# Shaping a minibinder for an Aha1-like domain

The target is the Activator of Hsp90 ATPase homologue 1/2-like C-terminal domain-containing protein from a Chloroflexota bacterium.

Target sequence: MSNPKLEYQAYVRTTPGKLWDAITSPEQTRQYFYGLAVTSDWKPGASIKHLFPDGKSQVEGKVLEVEPGRKIVHTFATTGSTDGASRVTWEIQPMGAVTLLTLTHDDFDGETDTYRSVARGWNPVVSGLKTLLETGKPLEIPAPETAATG

Starting minibinder: MRRRLTPQERRQFEFLLFQFVGVAEVMYERGPSEKKIERLRNLPALVARKMGEEAREEFLRRAREELREIRRRR

Every structure here is modeled, and every binding effect is predicted rather than measured.

## Helix 1 and its neighbors

What do the binder substitutions Gly22Ala, Val26Thr and Leu46Glu do to predicted affinity? They raise it. Gly22 only grazes the target, whereas Ala22 rests against target Asp113, Arg116 and Ser117, and Thr26 adds a hydrogen bond to Asp113. Glu46 makes little contact, so the snugger fit of helix 1 is the likelier explanation. This variant becomes the parent, the design on which further substitutions are made.

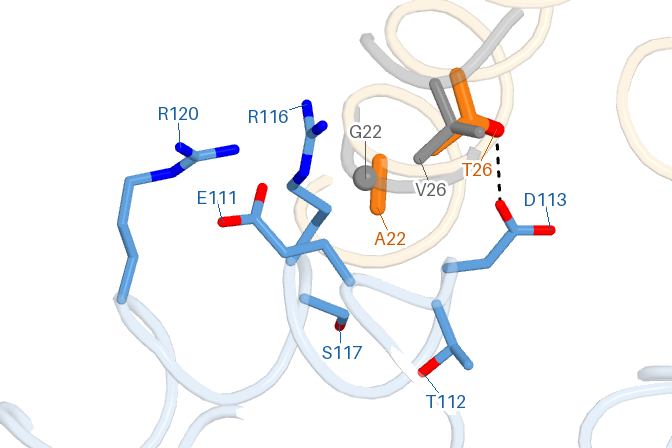
Gly22Ala and Val26Thr near target Asp113, Arg116 and Ser117, with old side chains gray, new ones orange and target residues blue. These views use one predicted model apiece and draw its polar contacts as dashes; some don't hold up in repeat predictions, and the text doesn't count them.

Are Arg11Phe, Leu16Arg and Val21Ser likely to reinforce the interaction? No, they likely undermine it badly, leaving no reliable bound structure. Phenylalanine cannot replace Arg11's salt bridge to target Glu140, and arginine brings a charge to Leu16's nonpolar contact with target Phe52. Either could be costly.

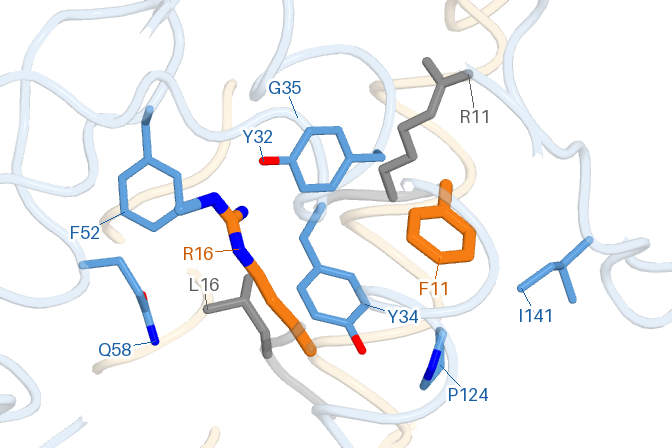
Arg11Phe and Leu16Arg near target Tyr34, Gly35 and Phe52.

Would swapping the parent for the Gln8Leu, Ala22Gly and Glu46Leu variant improve our hit? No, it is a predicted setback. Leu8 still meets target Pro53, but Gly22 loosens the contact with target Asp113, Arg116 and Ser117. Alanine's methyl group probably helps both to fill that space and to steady the helix.

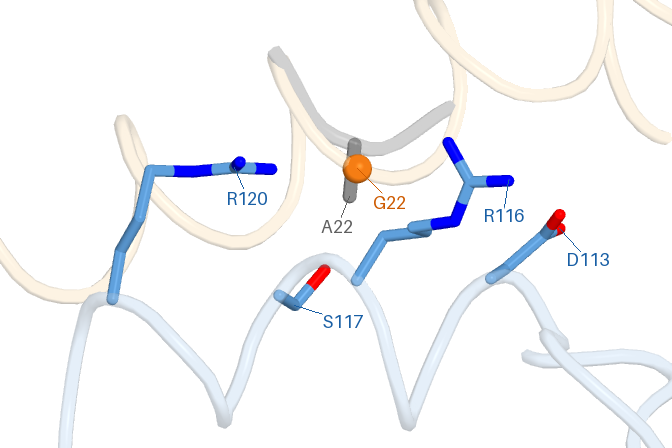
Ala22Gly opposite target Asp113, Arg116, Ser117 and Arg120.

Would Arg11Lys, Leu16Phe, Arg39Ala and Glu58Lys disrupt binding? No, modeled binding looks undisturbed. Lys11 stays against target Tyr34, and Phe16 against target Phe52. Binder Arg10 takes over the salt bridge to target Glu140, which may cushion the change, while Arg39's contacts with target Gly80 and Ser81 appear dispensable.

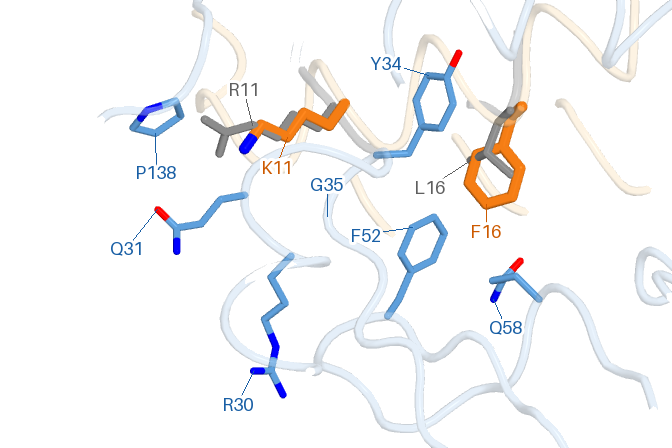
Arg11Lys and Leu16Phe beside target Tyr34 and Phe52.

Is it true that the Phe18Arg, Lys35Arg and Arg39Met variant binds about as well as the parent? No, it is predicted to bind worse. Phe18 lies against target Tyr34, Arg120 and Gly121; Arg18 gives up that fit and puts a positive charge near Arg120. This plausibly outweighs Arg35's new hydrogen bond to the backbone of target Gly80.

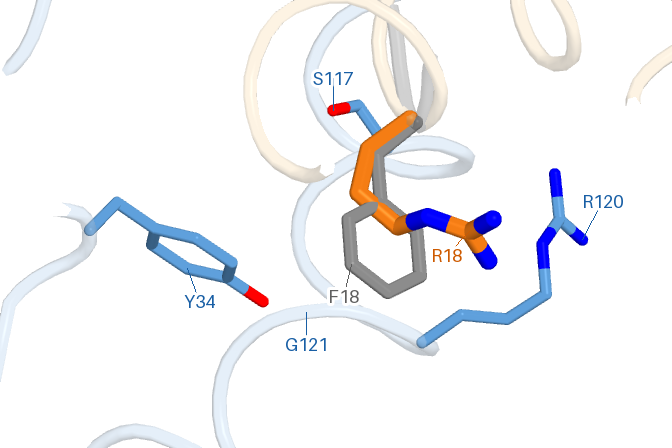
Phe18Arg among target Tyr34, Arg120 and Gly121.

## The middle of helix 1

What do Gln19Asp, Ala22Val and Glu46Phe do to computed affinity? They lower it sharply. With no dependable complex to inspect, the cause is uncertain, but branched valine may be too bulky for Ala22's place against the target helix.

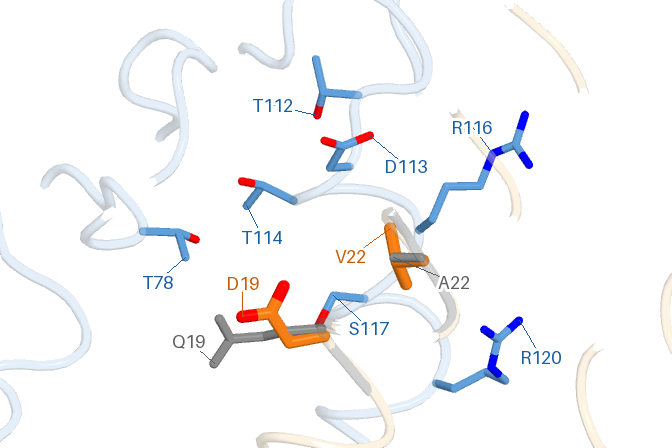
Ala22Val and Gln19Asp, overlaid on the parent's pose, near target Thr78, Asp113 and Ser117.

Is the interaction likely to be strengthened by Phe15Asn, Arg30Tyr and Glu58Asn? No, it is likely much weakened, and the binder's placement becomes uncertain. Phe15 nestles among target Tyr34, Leu36, Phe52 and Gln58, a largely hydrophobic patch that should suit small, polar asparagine poorly. Losing Arg30's hydrogen bond to the backbone of target Glu111 may also matter.

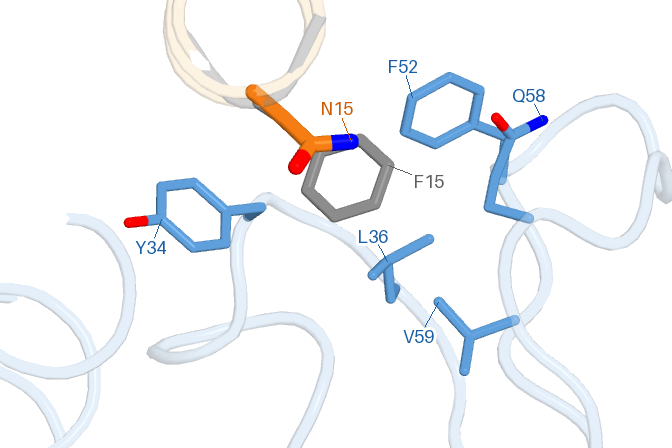
Phe15Asn, overlaid on the parent's pose, among target Tyr34, Leu36 and Phe52.

Would trading the parent for the Arg11Phe, Phe15Met, Val23Lys and Arg62Met variant be an improvement? No, it is a large predicted setback, with no convincing binding mode. Methionine is hydrophobic but lacks the ring that Phe15 sets against target Tyr34 and Phe52. The other replaced residues all touch the target too, so the blame cannot be assigned.

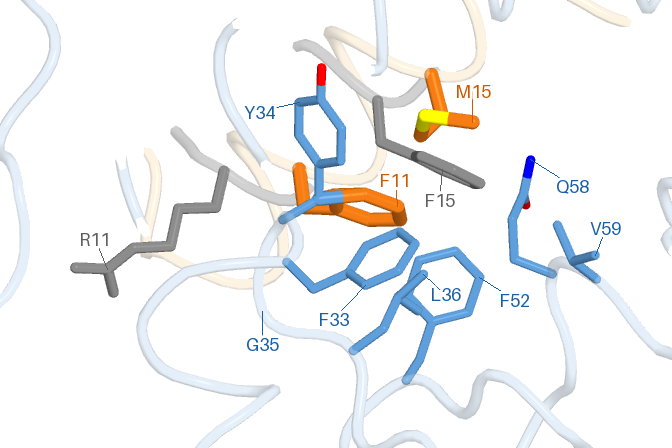
Arg11Phe and Phe15Met near target Tyr34, Leu36 and Phe52.

Would Phe15Leu, Phe18Glu and Ile70Leu disrupt binding? Yes, predicted binding suffers severely, and no trustworthy complex emerges. Both phenylalanines contact target Tyr34 in the parent, so replacing them together probably strips away too much nonpolar surface.

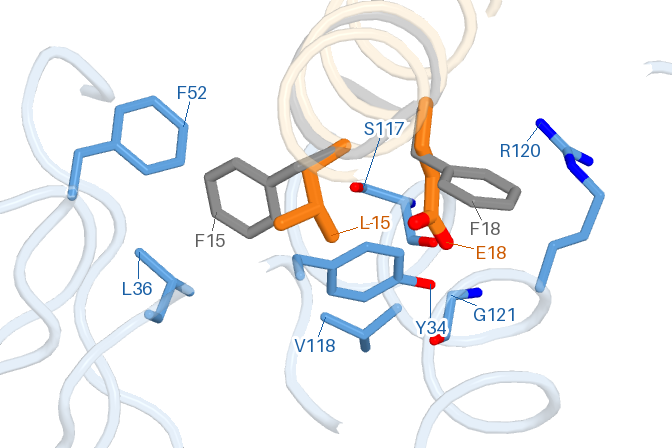
Phe15Leu and Phe18Glu, overlaid on the parent's pose, near target Tyr34, Phe52 and Arg120.

Do the parent and the Phe18Val, Gln19Met, Val23Ala and Arg30Val variant bind about equally? No, the variant is expected to bind worse. Val18 and Met19 both reach target Ser117, but Phe18's broader contacts disappear. Ala23 only skims target Asp113, and the bonds from Arg30 to target Glu111 and from Glu29 to target Arg116 are gone, suggesting an accumulation of losses.

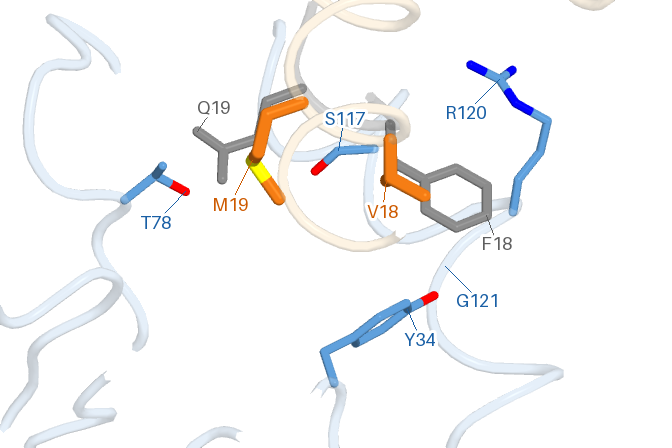
Phe18Val and Gln19Met near target Tyr34, Thr78 and Ser117.

How do Leu16Gln, Val21Ala, Thr26Ile and Glu46Arg affect predicted affinity? It falls steeply, and the binder finds no clear position. Isoleucine cannot make Thr26's hydrogen bond to target Asp113, and glutamine is probably a poorer partner than Leu16 for target Phe52. The starting design also lacks that hydrogen bond, so its loss is unlikely to be the whole story.

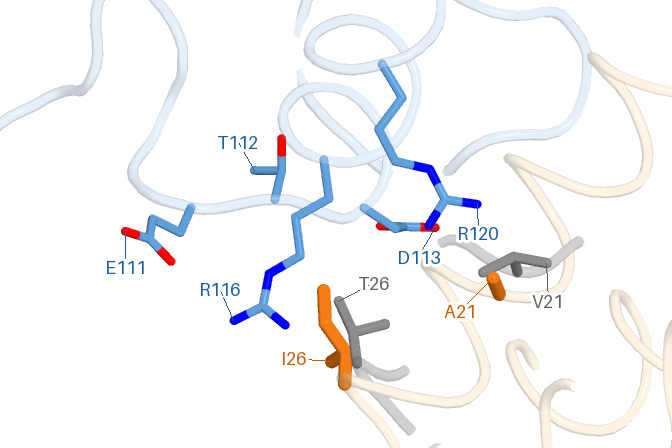
Thr26Ile and Val21Ala opposite target Asp113, Arg116 and Arg120.

## Around target Tyr34 and Phe52

Are Glu14Leu, Phe18Asn, Val21Ile and Lys50Tyr likely to reinforce the interaction? Yes, they likely do. Where Glu14 only brushes target Tyr34, Leu14 settles against it and against target Ile141 and Ala143. Asn18 trades phenylalanine's packing for a hydrogen bond to that tyrosine, and Ile21 makes fuller contact with target Arg120. Tyr50 stays beside target Phe52 and replaces lysine's salt bridge to target Asp54 with a hydrogen bond.

The added nonpolar contact may compensate for the lost ring at binder position 18, though no single substitution can be credited. All four carry forward into the new parent.

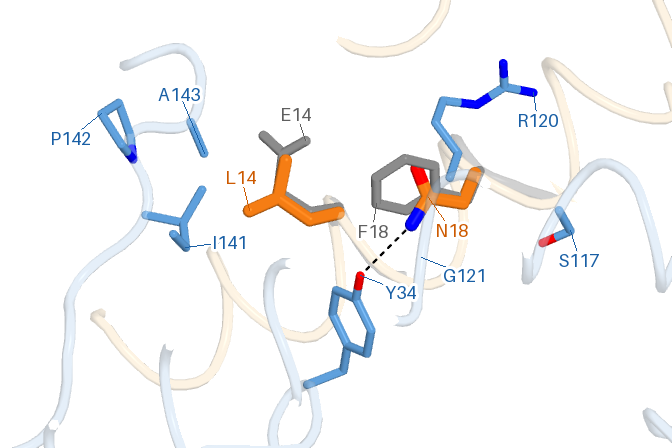
Phe18Asn and Glu14Leu near target Tyr34, Ile141 and Ala143.

Would adopting Met1Leu, Gln8Leu and Gln12Met improve our hit? No, the prediction is a lateral change. Leu8 loses glutamine's hydrogen bond to the backbone of target Gly35 but stays in contact, while Met12 touches target Pro53 as well as Phe52. Binder position 1 has no lasting contact either way.

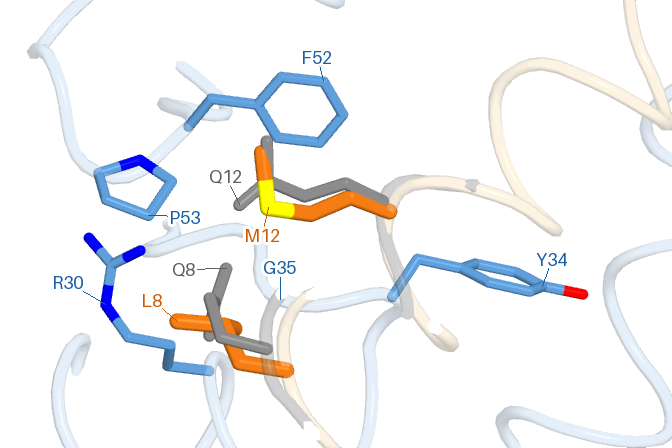
Gln8Leu and Gln12Met beside target Gly35, Phe52 and Pro53.

Would Met1Leu, Gln12Met and Ser33Thr disrupt binding? No, computed binding looks much the same. Of these, only position 12 engages the target, so methionine's extra reach to target Pro53 seems to add little.

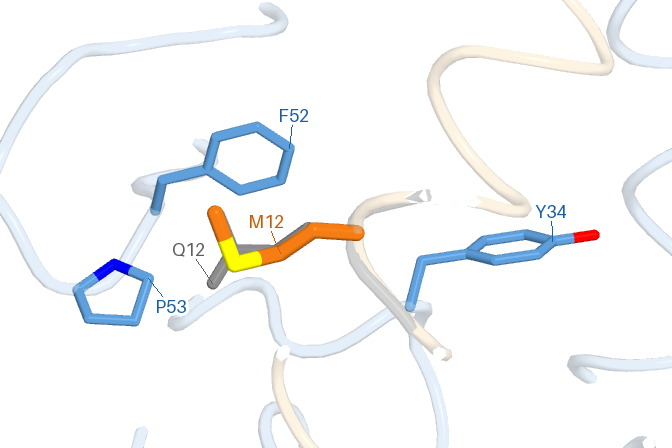
Gln12Met beside target Tyr34, Phe52 and Pro53.

Is it true that the Gln8Leu, Gln12Met and Lys35Glu variant roughly matches the parent? Yes, their predicted binding is about equal. Lys35 simply touches target Thr82, whereas Glu35 hydrogen-bonds to both Ser81 and Thr82. It also sits near the negative charge of target Asp113, which may cancel the gain.

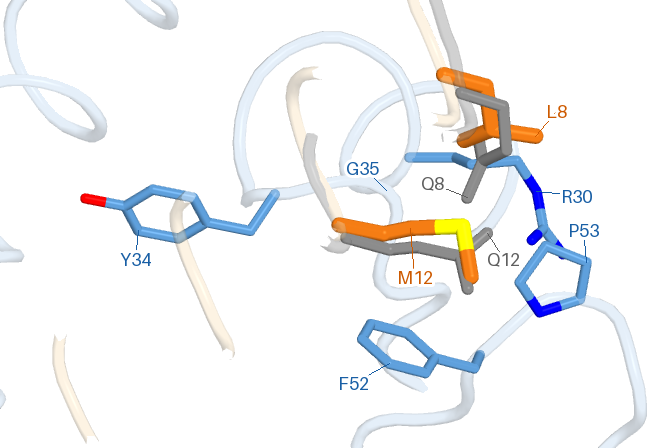
Gln8Leu and Gln12Met near target Tyr34, Gly35 and Pro53.

What do Gln12Pro, Ile21Lys and Lys35Leu do to modeled affinity? They lower it. Pro12 still meets target Phe52, but proline tends to distort helices, which could explain why binder Gln8 lets go of target Gly35 and Pro53. Lys21 adds possible repulsion from target Arg120, while Leu35 keeps the contact with target Thr82.

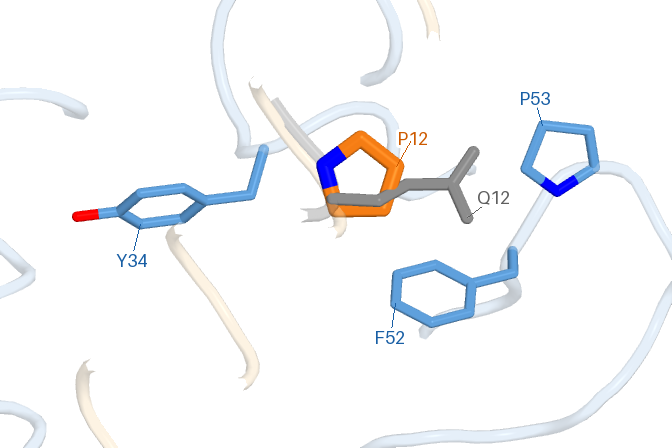
Gln12Pro next to target Phe52 and Pro53.

## Around target Asp113 and Asp54

Is the interaction likely to be reinforced by Arg11Tyr, Ala22Tyr and Thr26Asn? No, it is likely undermined severely, with no credible bound arrangement. Arg11's salt bridge to target Glu140 is no longer possible, and tyrosine probably overfills Ala22's small space by target Asp113, Arg116 and Ser117.

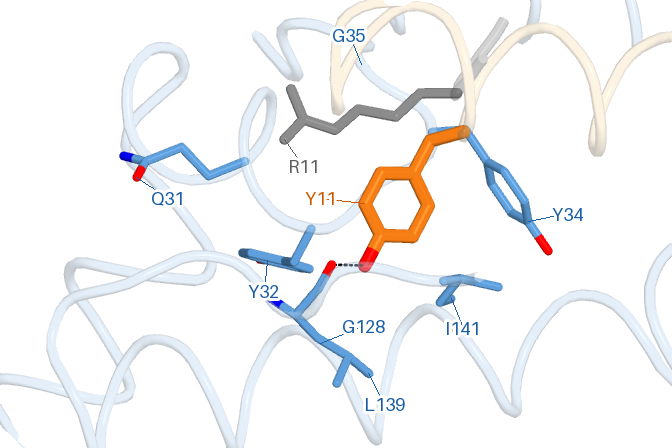
Arg11Tyr near target Tyr34, Gly35 and Ile141.

Would replacing the parent with the Gln12Ile, Arg49Leu and Tyr50Val variant improve our hit? No, a setback is predicted. Ile12 stays against target Phe52, but Leu49 and Val50 lose touch with the target. Arg49's salt bridge and Tyr50's hydrogen bond to target Asp54 both vanish, along with the ring's contact with Phe52, probably loosening helix 2's hold.

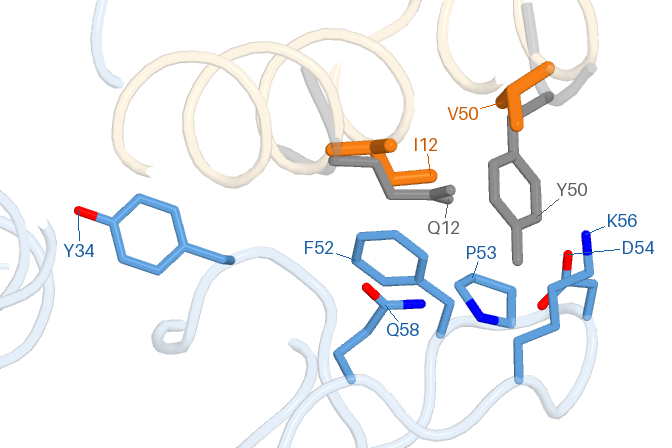
Gln12Ile and Tyr50Val near target Phe52, Pro53 and Asp54.

Would Pro7Lys, Thr26Glu and Glu58Lys disrupt binding? Yes, it is predicted to weaken. Although Glu26 hydrogen-bonds to the backbone of target Asp113, it brings a negative charge close to that aspartate and to target Asp83. Salt bridges from binder Glu25 to target Arg116 and from binder Lys36 to Asp113 are lost. New contacts, including Lys7 with target Glu140, apparently do not compensate.

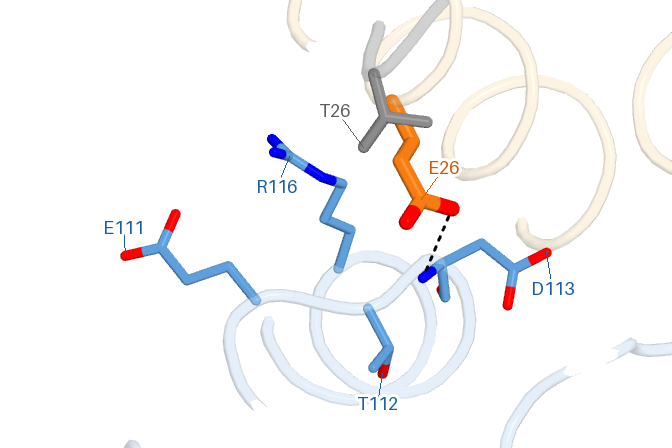
Thr26Glu among target Glu111, Thr112, Asp113 and Arg116.

## The whole interface

The best design by predicted binding combines Gly22Ala, Val26Thr and Leu46Glu with Glu14Leu, Phe18Asn, Val21Ile and Lys50Tyr.

Final sequence: MRRRLTPQERRQFLFLLNQFIAVAETMYERGPSEKKIERLRNLPAEVARYMGEEAREEFLRRAREELREIRRRR

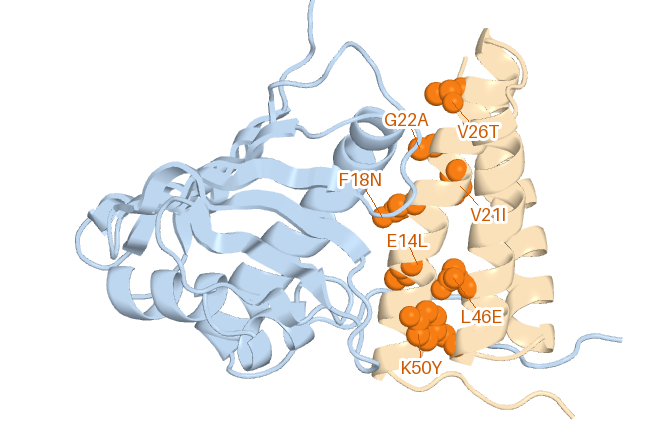
The final complex, with the target pale blue, the binder pale orange and side chains that differ from the start as orange spheres.

The predictions favor a binder that covers target Tyr34 and Phe52 with hydrophobic side chains: Leu14, Phe15, and leucine or phenylalanine at position 16. Every variant lacking Phe15 fares far worse, though substitutions always come in groups, so each positional preference is an inference. Around that patch, the models favor Asn18 bonding to target Tyr34, a positive residue at binder position 11 near target Glu140, and Arg49 and Tyr50 engaging target Asp54.

Along the target helix from Asp113 to Arg120, they favor nonpolar Ile21, small Ala22 and neutral, hydrogen-bonding Thr26, supported by salt bridges from binder Glu25, Glu29 and Lys36. Binder positions 8, 12 and 35 allow some variety. In the binder, the predictions argue against proline at 12, an aromatic ring at 11, a charge at 18 or 21, glycine or bulk at 22, and an acid at 26.